Scientist: The target is the histone-lysine N-methyltransferase ash1l from Phytophthora oleae: MQLKPNDAPKKPVLWPSDVVEICGQRNLDGIKFADTGRLGKCTCEGECYAFECMNSLSDTYCVKANCALGGQCGNSTRTFEYLRLFKTVHTGIGVFTTRSIDCGLNIAECCGELEPYEGVNGANEGRVPLKQTTGYSLLLSTRAVRRKDNFVYIEPFKYGNIGRYVNHACEPNCELREVRYRTQVRVVILTLRAIEANEEITVRYAGQLWFSCMCATCIA

The starting minibinder is: MVEKENEKLRMTEESFDKFAEKLKKDFGFSEEEIEELRKPFNAKDKEAFRKVFIKKLKEHGVNTDYLR

Structure prediction before any mutation:
Amino acid sequence: MQLKPNDAPKKPVLWPSDVVEICGQRNLDGIKFADTGRLGKCTCEGECYAFECMNSLSDTYCVKANCALGGQCGNSTRTFEYLRLFKTVHTGIGVFTTRSIDCGLNIAECCGELEPYEGVNGANEGRVPLKQTTGYSLLLSTRAVRRKDNFVYIEPFKYGNIGRYVNHACEPNCELREVRYRTQVRVVILTLRAIEANEEITVRYAGQLWFSCMCATCIA
Amino acid sequence: MVEKENEKLRMTEESFDKFAEKLKKDFGFSEEEIEELRKPFNAKDKEAFRKVFIKKLKEHGVNTDYLR
């Protein structure tokens, strides 16, 4: 039966006091990425949907300079206004939306501190972090420039945004997507399908899980 | 089914024409290459459209190493 017996309205909770909320990446170490160049403006009308917008097709996020819609679009790095934190039954704090969201839109950036990572070479490069993680760290696939073997993490342990509270699900409604503009690299949360109001936002965490999965699919 | 419905290309004919004109002007795409993109566009197949687009960017020497 396709009933939804536990769809009671979620109650927002306040931002936890032990995390400093930020609106963009914190780059105190001066990490730099290669310039991906300029493609000119996209040709979108009405909305920039994932993998239709010319910027999106090349993993480039929209800003004012490269967007026919002035960078106020679904392929930008802006956080969707109606995301909220809530306490989950099993996984602590999660993120939900108070309004429906269309498919194919970036709804938040995952912000934190950009931190260099000097891993071992060979088969483990880029797959097994040597730095002890907080469970929220994101290993970028793009390497920093002017540094040999320089992988980069987004570390949202002390400084982060709402993206750090998005939980894992084996069948998520969003995905993490690494996107670029010029010398900047960011990670956004992209909707994979239309999302209903009151629905939790979830992604699939990369690699092997270090915890028992308690998402609705796994406990069903 | 539901997955494929959400993956339909919503681009209009007018938007495709502007997209194609930019590719010819800025990247040197040929008319034949635009027709390769038109096939998945006509089918409204978002996944196929991206695969052709990325393939053509690689053929034109655009760095796509960071793309999946």

Colleague: All the structures and binding effects here are predicted, and none is measured.

Scientist: In the first round, does changing the binder's phenylalanine 19 to methionine cost us any binding?

Colleague: No, it is predicted to gain binding. In the first helix, Phe19 lies against the target's Met54 and Leu57. Methionine keeps only Met54, but the binder's Ser15 gains hydrogen bonding to the target's Thr43. A flexible, still hydrophobic side chain may let the helix settle better. This becomes the reference.

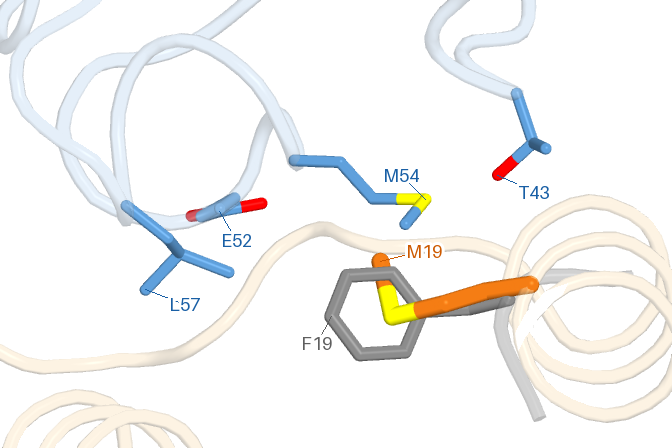
Phenylalanine 19 to methionine, with the old side chain gray, the new one orange, and target residues Thr43, Glu52, Met54 and Leu57 blue. Throughout, dashed lines are the polar contacts of just the one model drawn; the discussion ignores those that don't recur across predictions.

Scientist: Evaluate glutamate 33 to aspartate together with phenylalanine 53 to tyrosine.

Colleague: Predicted affinity increases. Position 33, in the second helix, has no steady target contact either way. In the third helix, Tyr53 keeps phenylalanine's contact with the target's Leu57 but loses Met54, while the binder's Lys46 gains a salt bridge to the target's Glu52. Neither edit can take the credit alone, and both join the reference.

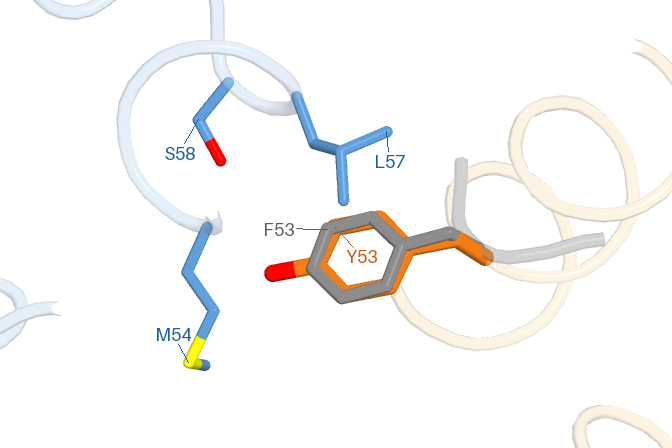
Phenylalanine 53 to tyrosine, beside target Met54, Leu57 and Ser58.

Scientist: Does lysine 46 to phenylalanine give better affinity than the reference has?

Colleague: No, the predicted affinity is poorer. From the third helix, Lys46 touches the target's Phe51, pairs with Glu52 and hydrogen-bonds to the Ala50 backbone. Phenylalanine retains only Phe51. The binder shifts, and its Leu9 and Arg10 lose contacts with Glu52. A ring apparently cannot replace those polar interactions, so lysine stays.

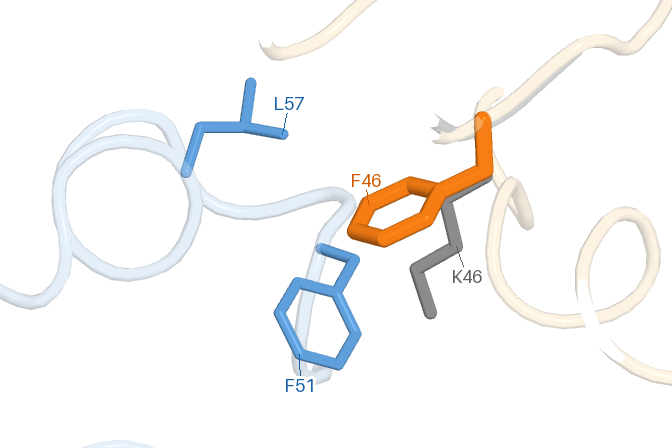
Lysine 46 to phenylalanine near target Phe51 and Leu57, with the old binder laid onto the new pose.

Scientist: Does threonine 12 to histidine cost us anything?

Colleague: Yes, the prediction is a loss of binding. Thr12, in the loop before the first helix, just grazes the target's Glu45, and histidine makes no steady contact. Other contacts come and go without clearly explaining the loss. Threonine stays.

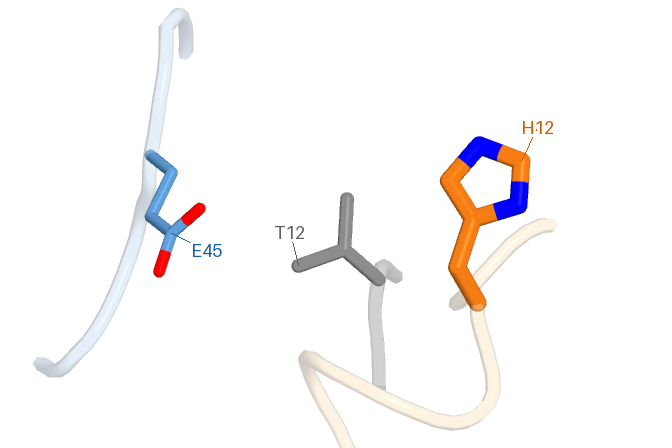
Threonine 12 to histidine, with target Glu45.

Scientist: What does glutamate 5 to aspartate do to affinity?

Colleague: It has no discernible predicted effect. Neither acid holds a steady target contact from this N-terminal loop. The target's Glu45 trades a salt bridge with the binder's Lys18 for a hydrogen bond with Thr12, perhaps an even exchange. The reference is unchanged.

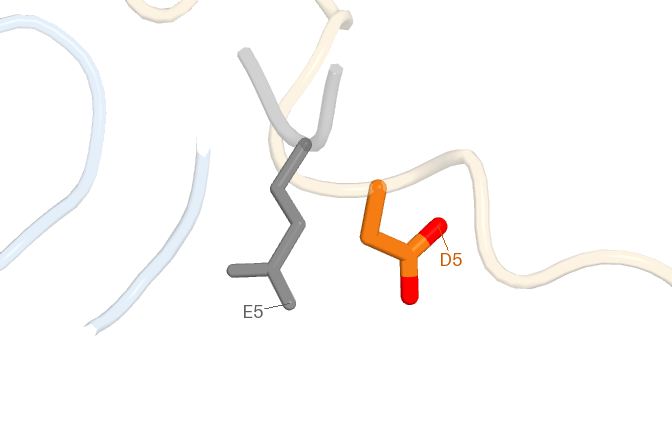
Glutamate 5 to aspartate, with the old binder laid onto the new pose and no target residue close enough to draw.

Scientist: Does lysine 22 to glycine, with arginine 68 to tyrosine, improve on the reference?

Colleague: No, predicted affinity is about equal. Glycine gives up the first-helix lysine's contact with the target's Met54. At the C-terminus, tyrosine loses arginine's backbone hydrogen bond to the target's Asp59 and its salt bridge to Glu175, but also removes a like charge near Arg177. The binder shifts and its Ile54 meets the target's Ser58, so gains may offset losses. Neither edit is kept.

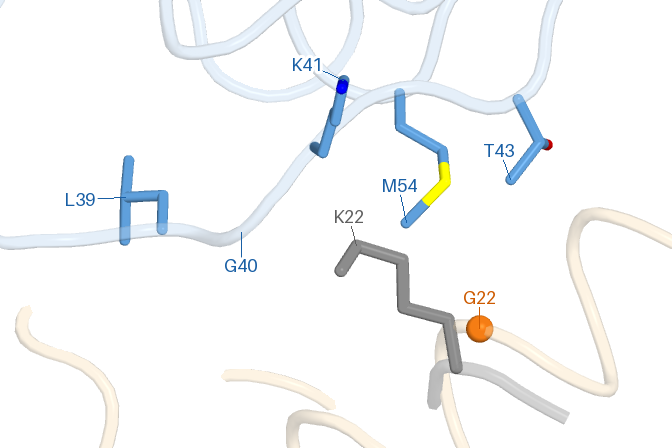
Lysine 22 to glycine, with target Leu39, Gly40, Lys41, Thr43 and Met54.

Scientist: Is there a binding cost to glutamate 5 to leucine?

Colleague: Yes, a large predicted one. Where glutamate has no steady contact, leucine brushes the target's Cys103, Leu192 and Arg193. The binder moves, and its Arg10 loses the salt bridge to the target's Asp102. Since aspartate is tolerated, this loop may need an acidic or at least polar residue here. Glutamate stays.

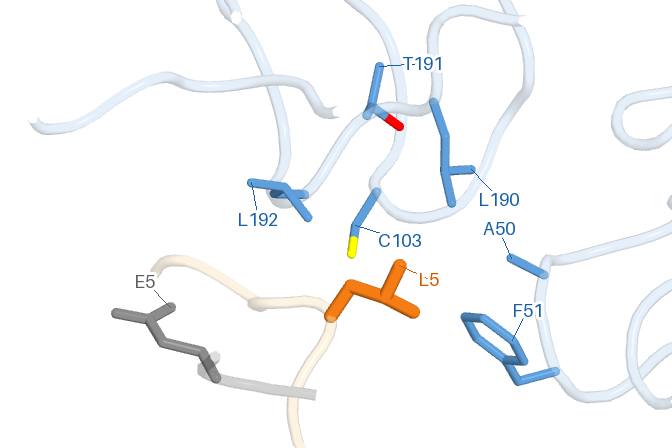
Glutamate 5 to leucine, with the old binder laid onto the new pose, near target Ala50, Phe51, Cys103 and Leu190 to Leu192.

Scientist: Evaluate arginine 10 to asparagine.

Colleague: Predicted affinity decreases. From the N-terminal loop, Arg10 rests on the target's Tyr49, forms salt bridges with Glu52 and Asp102, and makes hydrogen bonds involving Glu52 and the Cys103 backbone. Asparagine, short and neutral, keeps none of this. The binder repositions, and its Leu9 and Met11 lose contacts with Glu52 too. The edit is dropped.

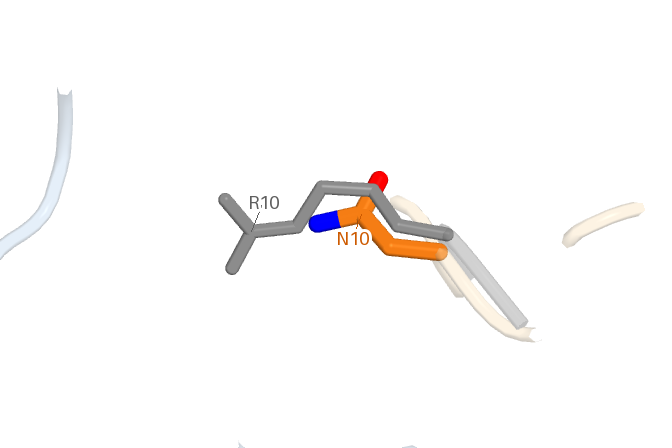
Arginine 10 to asparagine, with the old binder laid onto the new pose and no target residue near enough to show.

Scientist: Does arginine 10 to serine give better affinity than the reference?

Colleague: No, it is predicted to be poorer. Serine only skims the target's Glu52, and the binder shifts, again loosening the neighboring loop residues. Both replacements suggest that arginine's reach and charge anchor this loop against an acidic patch. Arginine stays.

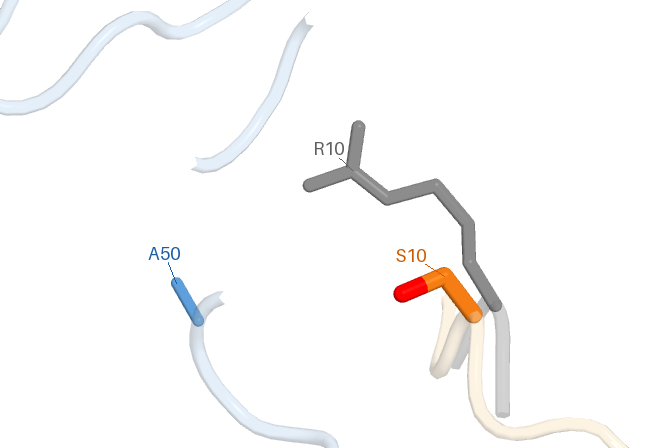
Arginine 10 to serine, with target Ala50 and the old binder laid onto the new pose.

Scientist: Does methionine 19 to glutamine cost us binding?

Colleague: Yes, the predicted loss is large. Both residues lie against the target's Met54, so the contacts alone don't explain it. Glutamine probably pays to shed water from its amide in a hydrophobic spot, a cost that methionine and phenylalanine avoid. Methionine stays.

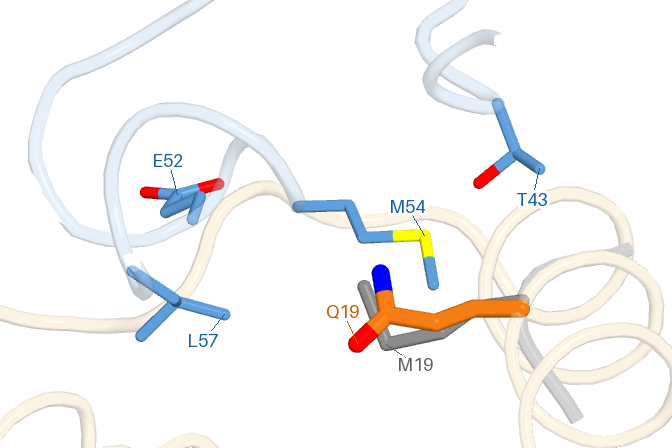
Methionine 19 to glutamine, with target Thr43, Glu52, Met54 and Leu57.

Scientist: How does lysine 22 to phenylalanine affect affinity?

Colleague: Computed affinity falls. The ring keeps lysine's contact with the target's Met54 and adds Gly40, but the binder's Leu23 loses Met54. Bulk here may crowd out that neighbor, which would fit with glycine being tolerated in the earlier pair. Lysine stays.

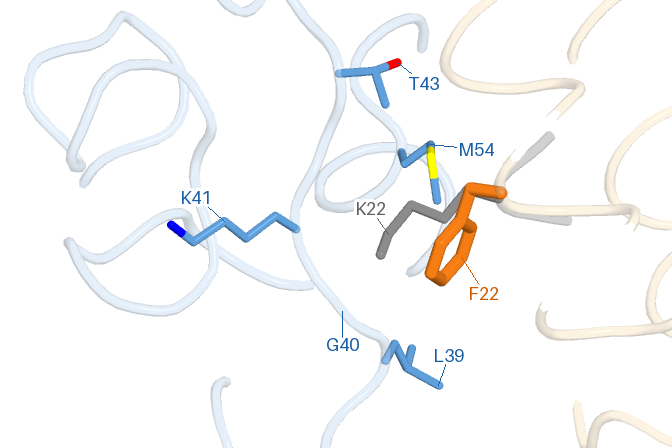
Lysine 22 to phenylalanine, beside target Leu39, Gly40, Lys41, Thr43 and Met54.

Scientist: Does leucine 23 to phenylalanine beat the reference on affinity?

Colleague: No, predicted affinity is far poorer. Both side chains meet the target's Met54 from the first helix, and the binder even gains contacts elsewhere, such as Met19 with the target's Leu57. That leaves the drop unexplained, though the ring may be too bulky for this space. Leucine stays.

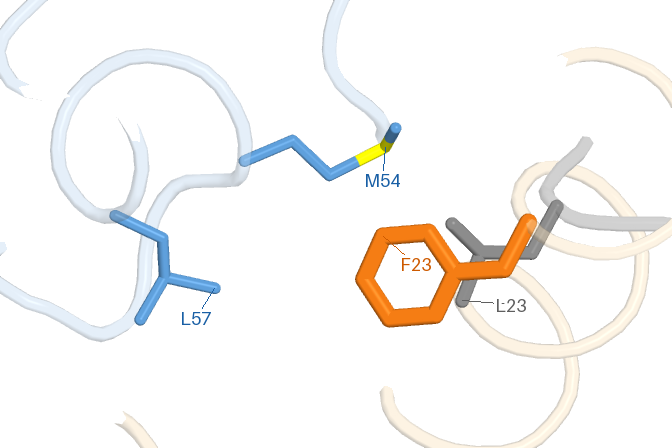
Leucine 23 to phenylalanine, with target Met54 and Leu57.

Scientist: Do we lose anything with leucine 9 to glutamate plus leucine 23 to isoleucine?

Colleague: Yes, a great deal of predicted binding. Ile23 still touches the target's Met54, but Glu9 loses leucine's contact with the target's Glu52. The binder shifts, and its Arg10 loses bonds to Glu52, Asp102 and Cys103. An acid could be repelled by this patch, or isoleucine's branching could fit poorly; the pair cannot tell us which. Both leucines stay.

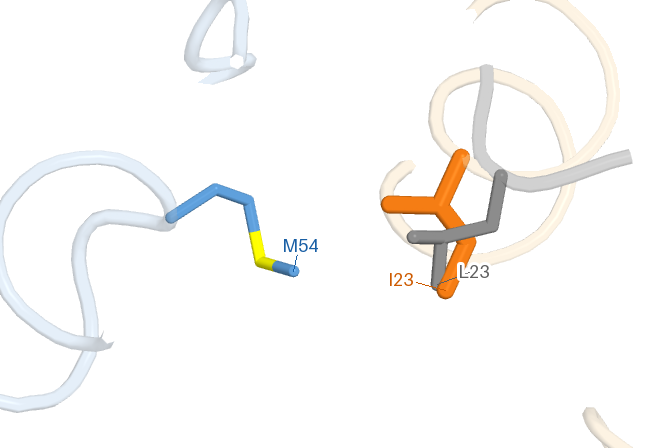
Leucine 23 to isoleucine, with target Met54.

Scientist: Evaluate leucine 67 to valine.

Colleague: Predicted affinity rises. In the C-terminal tail, leucine touches the target's Ser58 and Asp59, and valine only Ser58. Elsewhere the binder's Met19 reaches the target's Leu57 and its Asn6 reaches Leu192, though some other contacts go. The smaller residue may let the binder seat better. This is the new reference.

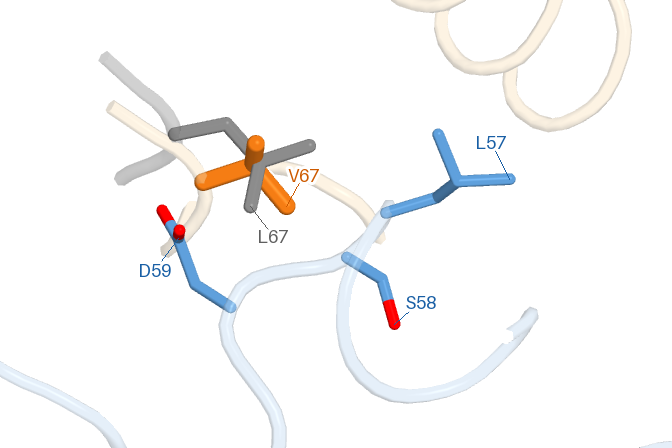
Leucine 67 to valine, beside target Leu57, Ser58 and Asp59.

Scientist: Does asparagine 42 to aspartate give better affinity than that reference?

Colleague: No, it is predicted to be about equal. Neither residue steadily contacts the target from the second helix, so the added charge probably matters little. Asparagine stays.

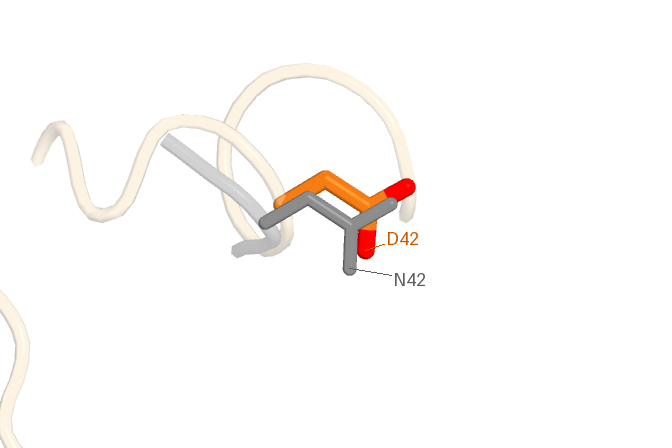
Asparagine 42 to aspartate, with no target residue close enough to draw.

Scientist: Does lysine 18 to phenylalanine cost us anything?

Colleague: Yes, predicted binding drops sharply. Lys18, in the first helix, lies against the target's Glu45 and forms a salt bridge with it. Phenylalanine instead meets the target's Tyr49 in a shifted pose, where the binder's Arg10 loses Tyr49 and its backbone bond to Glu52. The ring seems both to forfeit a charge pair and to displace the anchoring loop. Lysine stays.

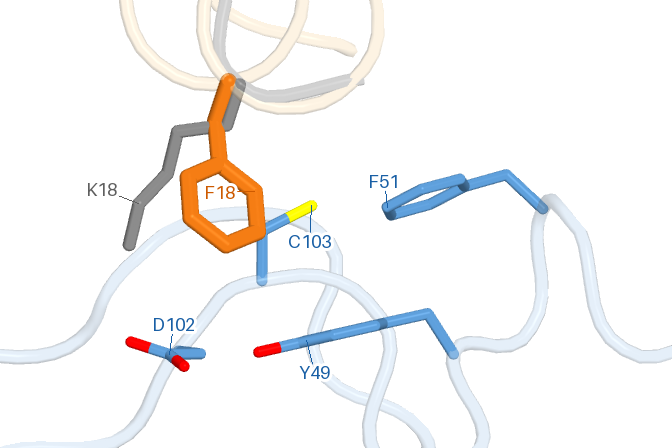
Lysine 18 to phenylalanine, with the old binder laid onto the new pose, near target Tyr49, Phe51, Asp102 and Cys103.

Scientist: Which design is best overall?

Colleague: The one carrying Met19, Asp33, Tyr53 and Val67, predicted to bind far better than the start, with a confidently modelled interface: MVEKENEKLRMTEESFDKMAEKLKKDFGFSEEDIEELRKPFNAKDKEAFRKVYIKKLKEHGVNTDYVR

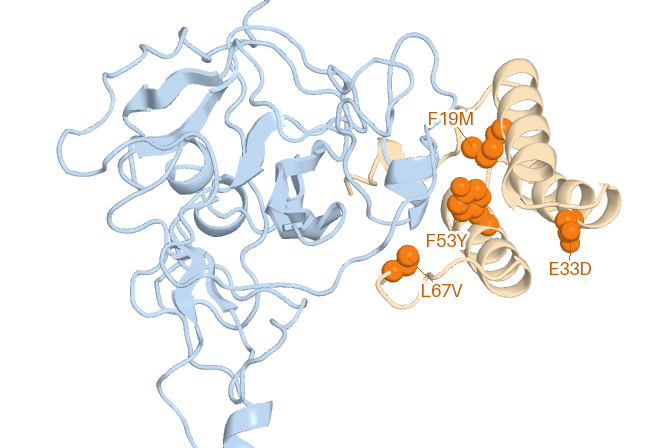
The whole final complex, with the target pale blue, the binder pale orange and the side chains that differ from the start as orange spheres.

Scientist: So what does this target want from a binder?

Colleague: The predictions favor positive charge facing its acidic loops and well-fitted hydrophobic residues around its Met54 and Leu57. On the binder, that means Arg10 reaching the target's Asp102, Lys18 pairing with Glu45, and Lys46 beside Phi51's acidic neighbor Glu52. The binder's Leu9 and Met11 also hold Glu52.

For the hydrophobic patch, they favor flexible methionine at binder position 19 and leucine at 23, supported by Phe49 and Tyr53, though the tyrosine's benefit is never separated from Asp33's. Compact valine suits position 67, and either acid suits position 5.

They disfavor phenylalanine at binder positions 18, 22, 23 and 46, glutamine at 19, short neutral residues at 10, leucine at 5 and histidine at 12. Extra contacts are no guarantee of better predicted binding, and edits that loosen Arg10's hold repeatedly fare worse.